# Mutating a nanobody against Protein yippee-like

The target is Protein yippee-like from Poaceae, possibly a single domain of it.

Target sequence: MGRLFLVTLPPTGDIIYRCKHCDTHLAYATDIISKTFRCKHGKAYLFDNIVNVNVGDKDDRMMTTGLHTVCDIFCVACGSILGWKYLAAFDKSQKYKEGKFILER

Starting nanobody, numbered sequentially along the chain: DVQLVESGGGLVQPGGSLRLSCAYSGSISSNYLVDWYRQAPGKERELVAGILLRPRRRADSTNYADSVKGRFTISRDSAKNTVYLQMNSLKPEDTAVYYCNAKDVSDDDGENYWGQGTQVTVSS

Modelled complex:
Amino acid sequence: MGRLFLVTLPPTGDIIYRCKHCDTHLAYATDIISKTFRCKHGKAYLFDNIVNVNVGDKDDRMMTTGLHTVCDIFCVACGSILGWKYLAAFDKSQKYKEGKFILER
Amino acid sequence: DVQLVESGGGLVQPGGSLRLSCAYSGSISSNYLVDWYRQAPGKERELVAGILLRPRRRADSTNYADSVKGRFTISRDSAKNTVYLQMNSLKPEDTAVYYCNAKDVSDDDGENYWGQGTQVTVSS
């Protein structure tokens, strides 16, 4: 990759979520849509916006709520896998997730 | 707790427009998903459009069924506690009873609330 560019989230009094390995800024707590999601390792939070991630290849993934197309997301600074981005939800009731991000706890 | 009342349905010619309203009472807060569904005779109820209500200063997030993209627009007026579905370029296949649904997506045990529906008929 070329030169690393990181977004710094301005302090607003809101909690900033960071990569647990390198402390790179990822999202404001007020960007959380839901804290009730699950991942392989436990809890996951759905966000409407995150920063400082790379988006991986598309993958069709069967989840408890049906088939989704997702991309894994990785910290741009350290490469740690962070969660995924929803690209498509095939179950009609799940379409609100499209364009949204999961950060695994 | 949450009650939903749809209105604005009616008879319209192909190519015409209607605006549906879903007025809600009770505690609708941020992170509610408000959907419009429709059901034609003999068919299953299908999602038409949805709006994910977000806190102040954040844009609400919208989604649409492929069959209505570019023709229908979902929006809300929080001062009036109402979600709208603007339906343009209506086609006979849009004929259905349209239902409003609300769900708290931040709550694992969140209940789905349904309105009684409003009839839309697109016919010459």

All structures and binding outcomes here are computed predictions, not laboratory measurements.

## Trial 1: Leu33Phe and Ser106Arg

In the binder, CDR1 Leu33 rests against target Tyr96, while CDR3 Ser106 grazes target Ile33, Ser34 and Thr36. The Leu33Phe/Ser106Arg variant is one to drop, with far weaker predicted binding, so the starting sequence remains the working design. The variant cannot be placed reliably on the target. Both side chains grow, so crowding is plausible.

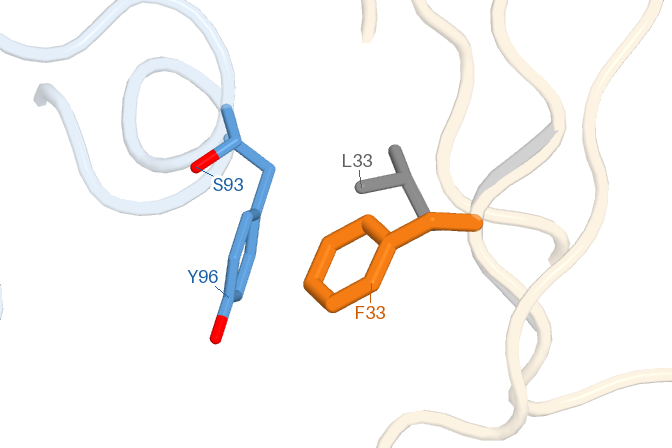
Leu33Phe, overlaid on the earlier pose near target Ser93 and Tyr96, with the old side chain gray, the new one orange and target residues blue. Each close-up shows one of several predicted models, with close polar atoms joined by dashes; the discussion ignores those that don't recur across predictions.

## Trial 2: Asn31Leu and Arg58Gln

Binder Asn31 lies against target Ile33, and Arg58, in CDR2, hydrogen-bonds to target Thr30 and forms a salt bridge with Asp31. Together, Asn31Leu and Arg58Gln are predicted to reduce affinity sharply. No dependable binding geometry emerges. Glutamine cannot make a salt bridge, and leucine may offer too little in return.

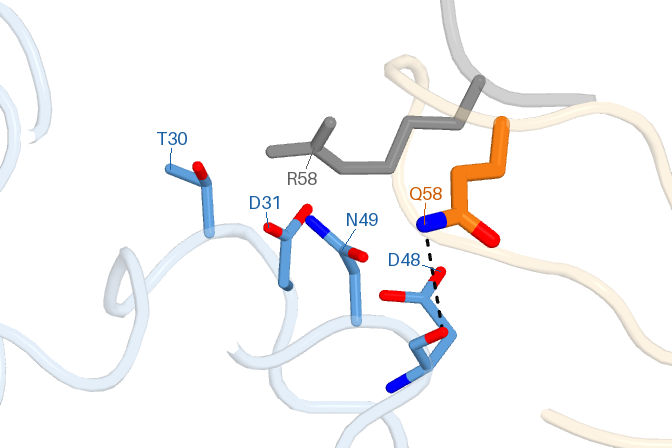
Arg58Gln beside target Thr30, Asp31 and Asp48.

## Trial 3: Arg58Tyr and Asp108Arg

Binder Arg58 pairs with target Asp31, while Asp108 touches target Thr36 and pairs with Arg38. Introducing Arg58Tyr and Asp108Arg greatly decreases predicted affinity. The variant's position is uncertain, but neither salt bridge could survive, and the new arginine might repel target Arg38.

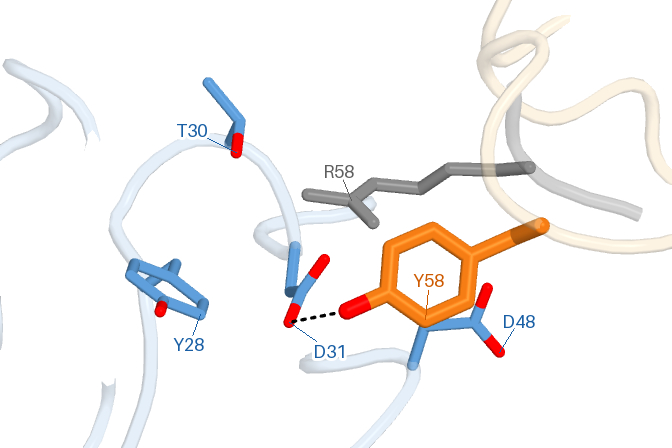
Arg58Tyr near target Tyr28, Thr30, Asp31 and Asp48.

## Trial 4: Leu33Pro and Arg58Trp

These mutations replace the binder's leucine against target Tyr96 and its arginine beside Thr30 and Asp31. Their effect on modelled binding, judged against the working design, is a large reduction, and no convincing complex forms. Proline restricts the backbone and lacks an amide hydrogen, so it could distort CDR1, while tryptophan brings bulk without charge.

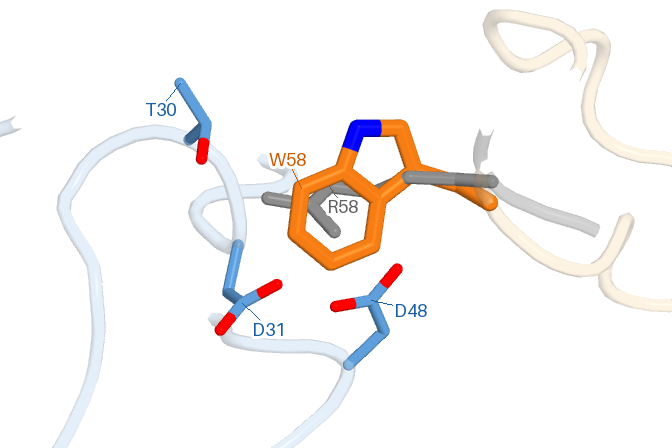
Arg58Trp, overlaid on the earlier pose near target Thr30, Asp31 and Asp48.

## Trial 5: Leu52Val and Ser106Thr

Binder Leu52, in CDR2, leans on target Ile33, which Ser106 also brushes. Once Leu52Val and Ser106Thr are made, the predicted interaction is badly undermined, with no trustworthy arrangement of the two chains. Although conservative, both mutations add branching next to the backbone, which may matter if these positions demand a particular shape.

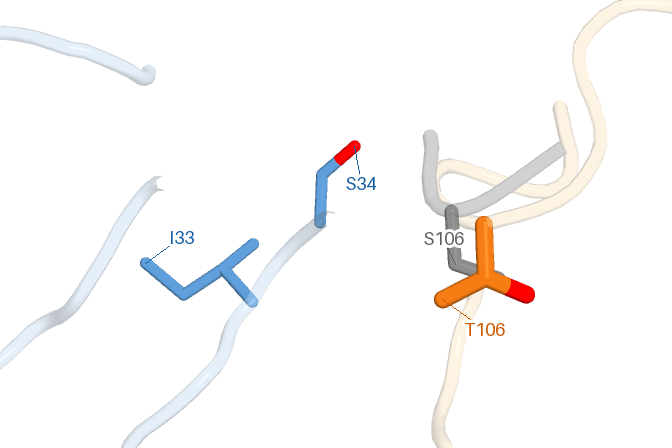
Ser106Thr, overlaid on the earlier pose near target Ile33 and Ser34.

## Trial 6: Leu33Val and Arg54Lys

Binder Leu33 contacts target Tyr96. Arg54 hydrogen-bonds to the target backbone at Thr30, Asp31 and Ile32, and forms a salt bridge with Asp48. The Leu33Val/Arg54Lys variant is set aside, as it is predicted to bind worse. Its placement is unresolved. Valine may fall short of Tyr96, and lysine keeps the charge but cannot reproduce arginine's spread of hydrogen bonds.

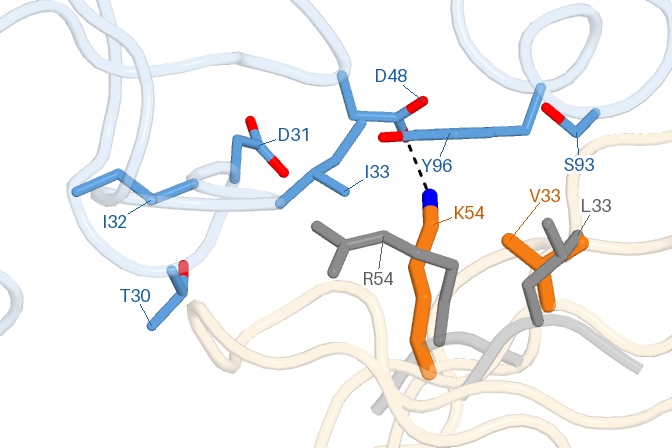
Arg54Lys and Leu33Val with target Thr30 to Ile33, Asp48 and Tyr96.

## Trial 7: Leu52Met and Ser106Ile

Binder Leu52 sits against target Ile33, and Ser106 lightly touches Ile33, Ser34 and Thr36. The Leu52Met/Ser106Ile combination is strongly affinity-reducing in the prediction, and no reliable pose is found. Both replacements are hydrophobic, so oily character alone seems insufficient around target Ile33. Methionine's flexibility or isoleucine's bulk could spoil the fit.

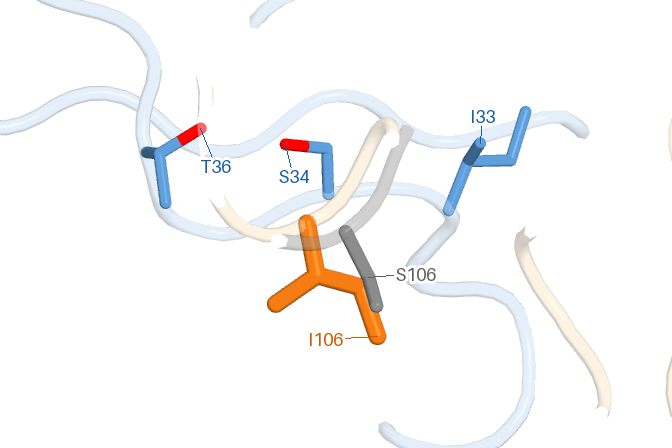
Ser106Ile beside target Ile33, Ser34 and Thr36.

## Trial 8: Leu33Arg and Leu52Pro

The binder's Leu33 and Leu52 make nonpolar contacts with target Tyr96 and Ile33, respectively. Introducing Leu33Arg and Leu52Pro lowers expected affinity steeply and leaves the docking uncertain. Arginine brings charge into a nonpolar contact, and proline may reshape the base of CDR2. Either could account for the loss.

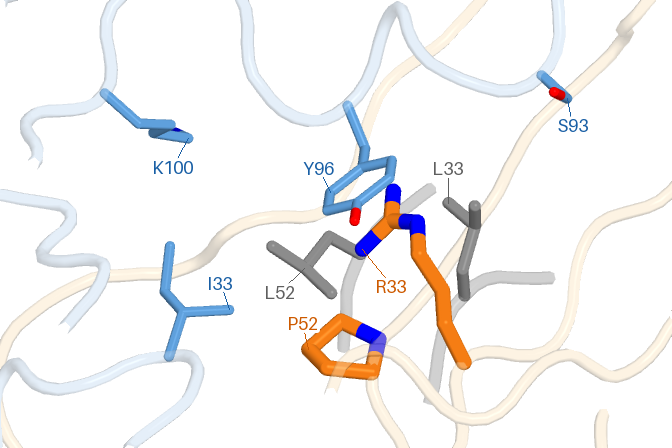
Leu33Arg and Leu52Pro with target Ile33, Ser93, Tyr96 and Lys100.

## Trial 9: Leu52Val and Arg54Lys

This pairing alters the binder's Leu52, on target Ile33, and Arg54, which engages the target backbone and Asp48. The computed effect on binding is a large reduction, without a credible bound geometry. Arg54Lys fared less badly alongside Leu33Val, hinting that valine is costlier at position 52, though no mutation is tested alone.

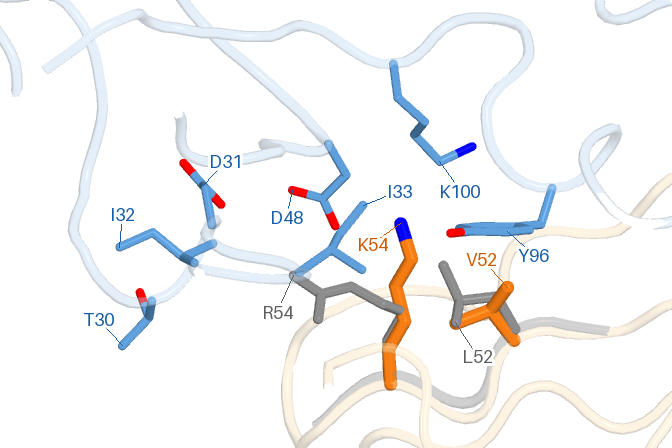
Arg54Lys and Leu52Val, overlaid on the earlier pose near target Thr30 to Ile33 and Asp48.

## Trial 10: Asn31Trp and Asp107Ile

Binder Asn31 contacts target Ile33, while Asp107 only skims Thr36. Once Asn31Trp and Asp107Ile are made, the predicted interaction is strengthened, and this variant becomes the working design.

Trp31 spreads across target Asp31, Ile32, Ile33 and Asp48 and hydrogen-bonds to the Ile32 backbone. Its indole offers both a broad face and a hydrogen-bond donor, which suits this partly polar patch. Ile107 still only skims Thr36, so tryptophan is the likelier contributor, although the pair cannot be separated. In CDR3, the backbone hydrogen bond to target Ser34 passes from Val105 to Ser106, and Asp108 loses its salt bridge with target Arg38.

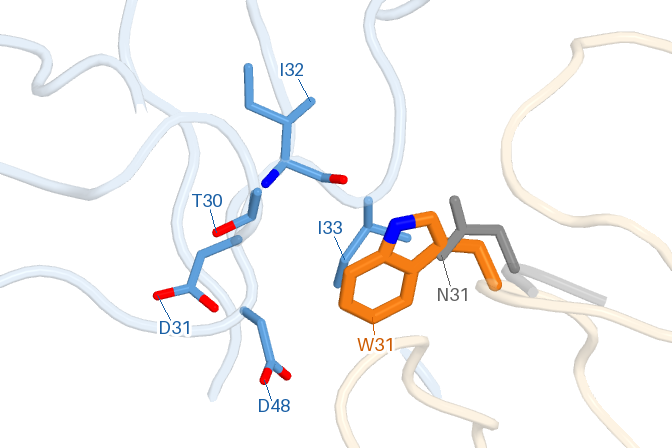
Asn31Trp with target Asp31, Ile32, Ile33 and Asp48.

## Trial 11: Trp31Lys and Arg58Leu

Binder Trp31 covers the target patch around Ile32, and Arg58 pairs with target Asp31. The Trp31Lys/Arg58Leu variant is dropped, with poorer predicted binding than the working design.

Lys31 makes no lasting contact, while Leu58 settles against target Asp48. Binder Arg57 steps in to bond with target Thr30 and Asp31, and Val105 regains its backbone bond to Ser34. Since the salt bridge is replaced, losing the indole is the more likely cause.

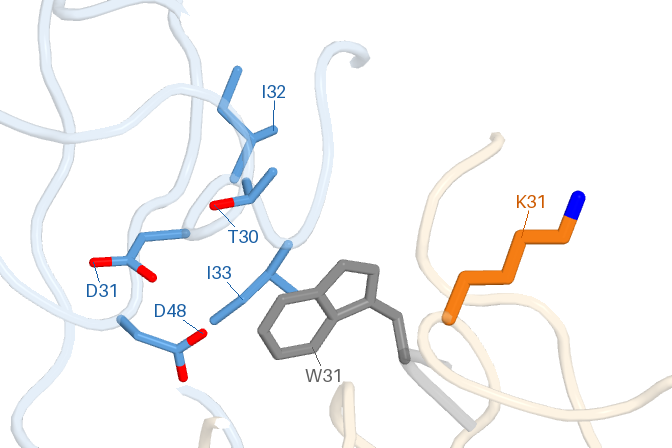
Trp31Lys with target Asp31, Ile32, Ile33 and Asp48.

## Trial 12: Arg56Phe and Asp108Asn

Binder Arg56 has only a glancing contact with target Asp14, whereas Asp108 rests on target Thr36 and hydrogen-bonds to it. Together, Arg56Phe and Asp108Asn are predicted to reduce affinity. Phe56 finds target Thr30, and Asn108 keeps both interactions with Thr36, so the contacts do not explain the loss. Removing these charges might have longer-range effects.

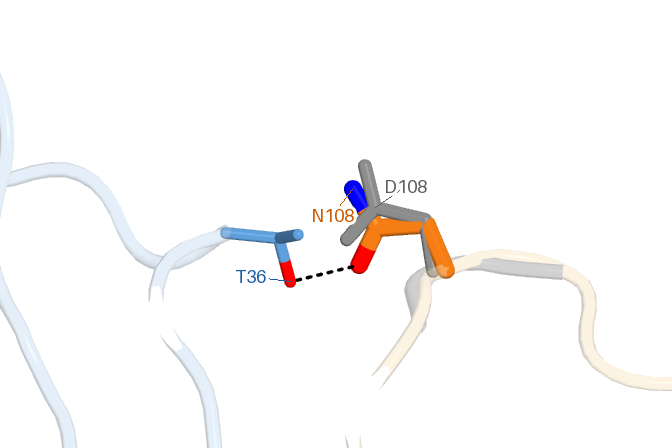
Asp108Asn beside target Thr36.

## Trial 13: Ser106Phe and Asp108Glu

Binder Ser106 bonds through its backbone to target Ser34, and Asp108 bonds to Thr36. Introducing Ser106Phe and Asp108Glu decreases predicted affinity by a wide margin, and the complex is no longer well defined. A bulky ring and a longer acid may push CDR3 away from the target loop. Every larger residue tried at position 106 has accompanied a heavy loss.

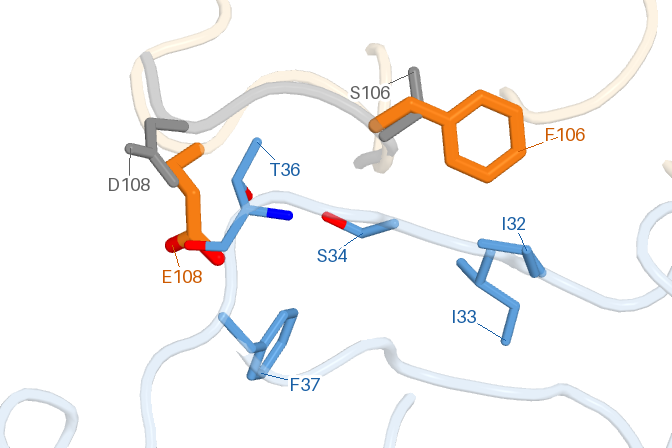
Ser106Phe and Asp108Glu, overlaid on the earlier pose near target Ile32 to Phe37.

## Trial 14: Lys103Arg and Gly110Ala

Neither Lys103 nor Gly110, both in the binder's CDR3, makes a persistent target contact. The effect of Lys103Arg and Gly110Ala on modelled binding is an improvement, and both join the working design.

Arg103 hydrogen-bonds to the backbone of Ser93, in a target helix, probably helped by its longer reach and broad guanidinium group. Ala110 stays out of contact but could stiffen the loop, so the credit may be shared.

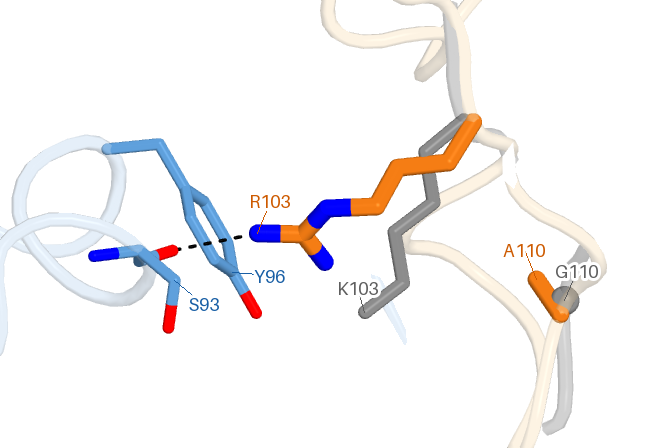
Lys103Arg and Gly110Ala with target Ser93 and Tyr96.

## Trial 15: Arg54Ser and Arg58Asn

Binder Arg54 now lies against target Asp48 in a salt bridge, but also sits near the positively charged target Lys100. Arg58 pairs with target Asp31 and Asp48. Once Arg54Ser and Arg58Asn are made, the predicted interaction is strengthened, and both are carried forward.

Neither new residue holds a steady contact, so new bonds cannot explain the gain. Relief of repulsion near Lys100 may contribute, and with Trp31 covering this patch, the exposed salt bridges may be worth little. Earlier replacements at these positions kept the charge at 54 or left Arg54 in place, and came with other mutations.

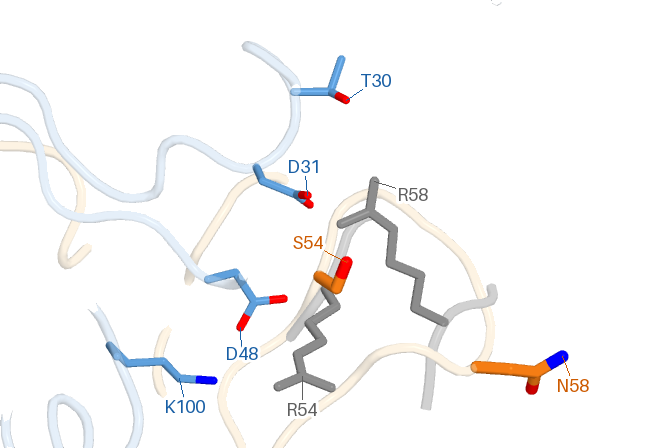
Arg58Asn and Arg54Ser with target Asp31, Asp48 and Lys100.

## Trial 16: Leu52Ile and Ile107Asn

Binder Leu52 now just brushes target Ile33 and Lys100, and Ile107 grazes Thr36. The Leu52Ile/Ile107Asn variant is rejected, with much weaker predicted binding. Ile52 contacts target Tyr96, Asn107 has no stable partner, and binder framework Asn63 loses its contact with target Lys95. Different branching at position 52 may shift how the binder sits, though losing Ile107 could also matter.

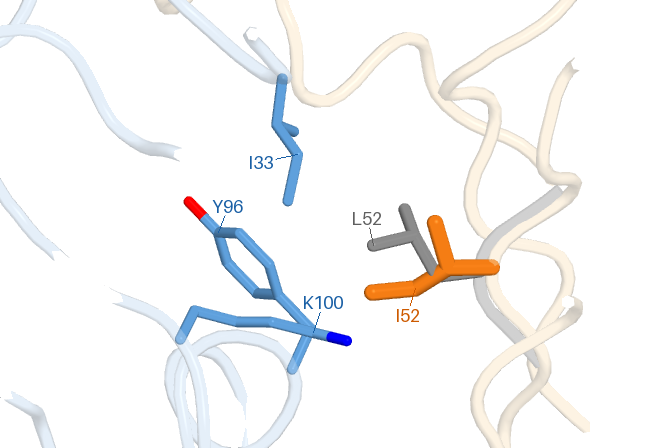
Leu52Ile with target Ile33, Tyr96 and Lys100.

## Trial 17: Leu52Phe and Val105Lys

Binder Leu52 lightly touches target Ile33 and Lys100, while Val105 nestles against Tyr96. Leu52Phe with Val105Lys is predicted to be a strongly affinity-reducing change, and the binder has no dependable placement. Phenylalanine may be too large, and lysine puts a charge where a compact hydrophobic group met the tyrosine.

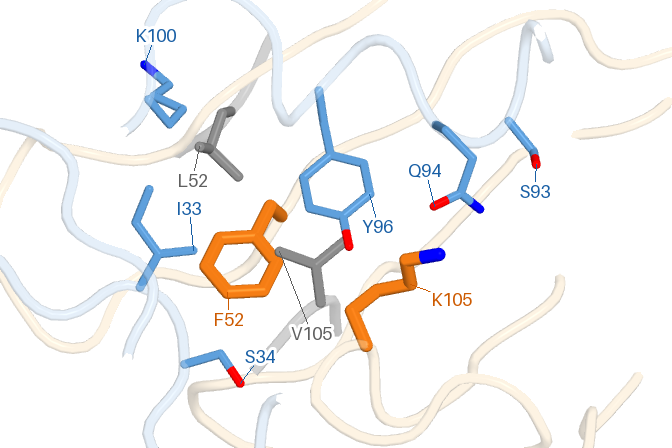
Val105Lys and Leu52Phe with target Ile33, Tyr96 and Lys100.

## The final design

The best design comes from trial 15 and carries Asn31Trp, Arg54Ser, Arg58Asn, Lys103Arg, Asp107Ile and Gly110Ala. It is predicted to bind far better than the starting nanobody, although confidence in its interface is only moderate.

Final sequence: DVQLVESGGGLVQPGGSLRLSCAYSGSISSWYLVDWYRQAPGKERELVAGILLSPRRNADSTNYADSVKGRFTISRDSAKNTVYLQMNSLKPEDTAVYYCNARDVSIDDAENYWGQGTQVTVSS

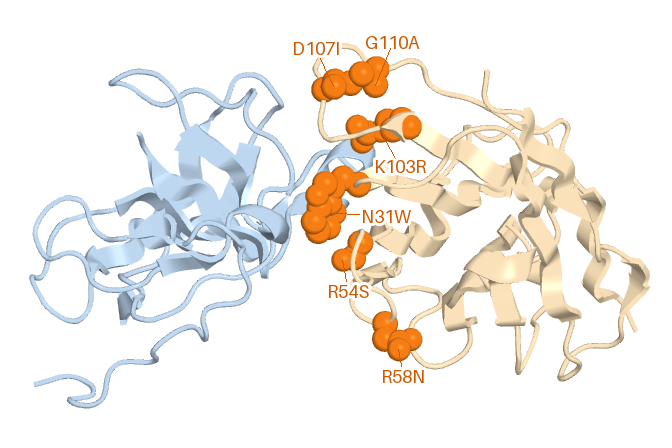
The final complex, with the target pale blue, the binder pale orange and the mutated side chains as orange spheres.

## What this target wants from a binder

The predictions favor a binder that grips two regions. At the target's Asp31 to Thr36 stretch and nearby Asp48, they favor tryptophan at binder position 31, a small serine at 106 whose backbone bonds to Ser34, and aspartate at 108 against Thr36. On the helical surface, they favor hydrophobic Leu33 and Val105 against target Tyr96, with Arg103 reaching the Ser93 backbone. The binder's framework adds Leu47 against target Lys92, Asn63 against Lys95 and Ser61 bonded to Lys100.

With Trp31 present, small neutral residues at binder positions 54 and 58 are favored together over the arginines, despite the lost salt bridges. The predictions argue against replacing Leu33, Leu52 or Asp108, enlarging Ser106, or placing lysine at 31 or 105. Because all mutations come in pairs, each of these single-position preferences remains an inference.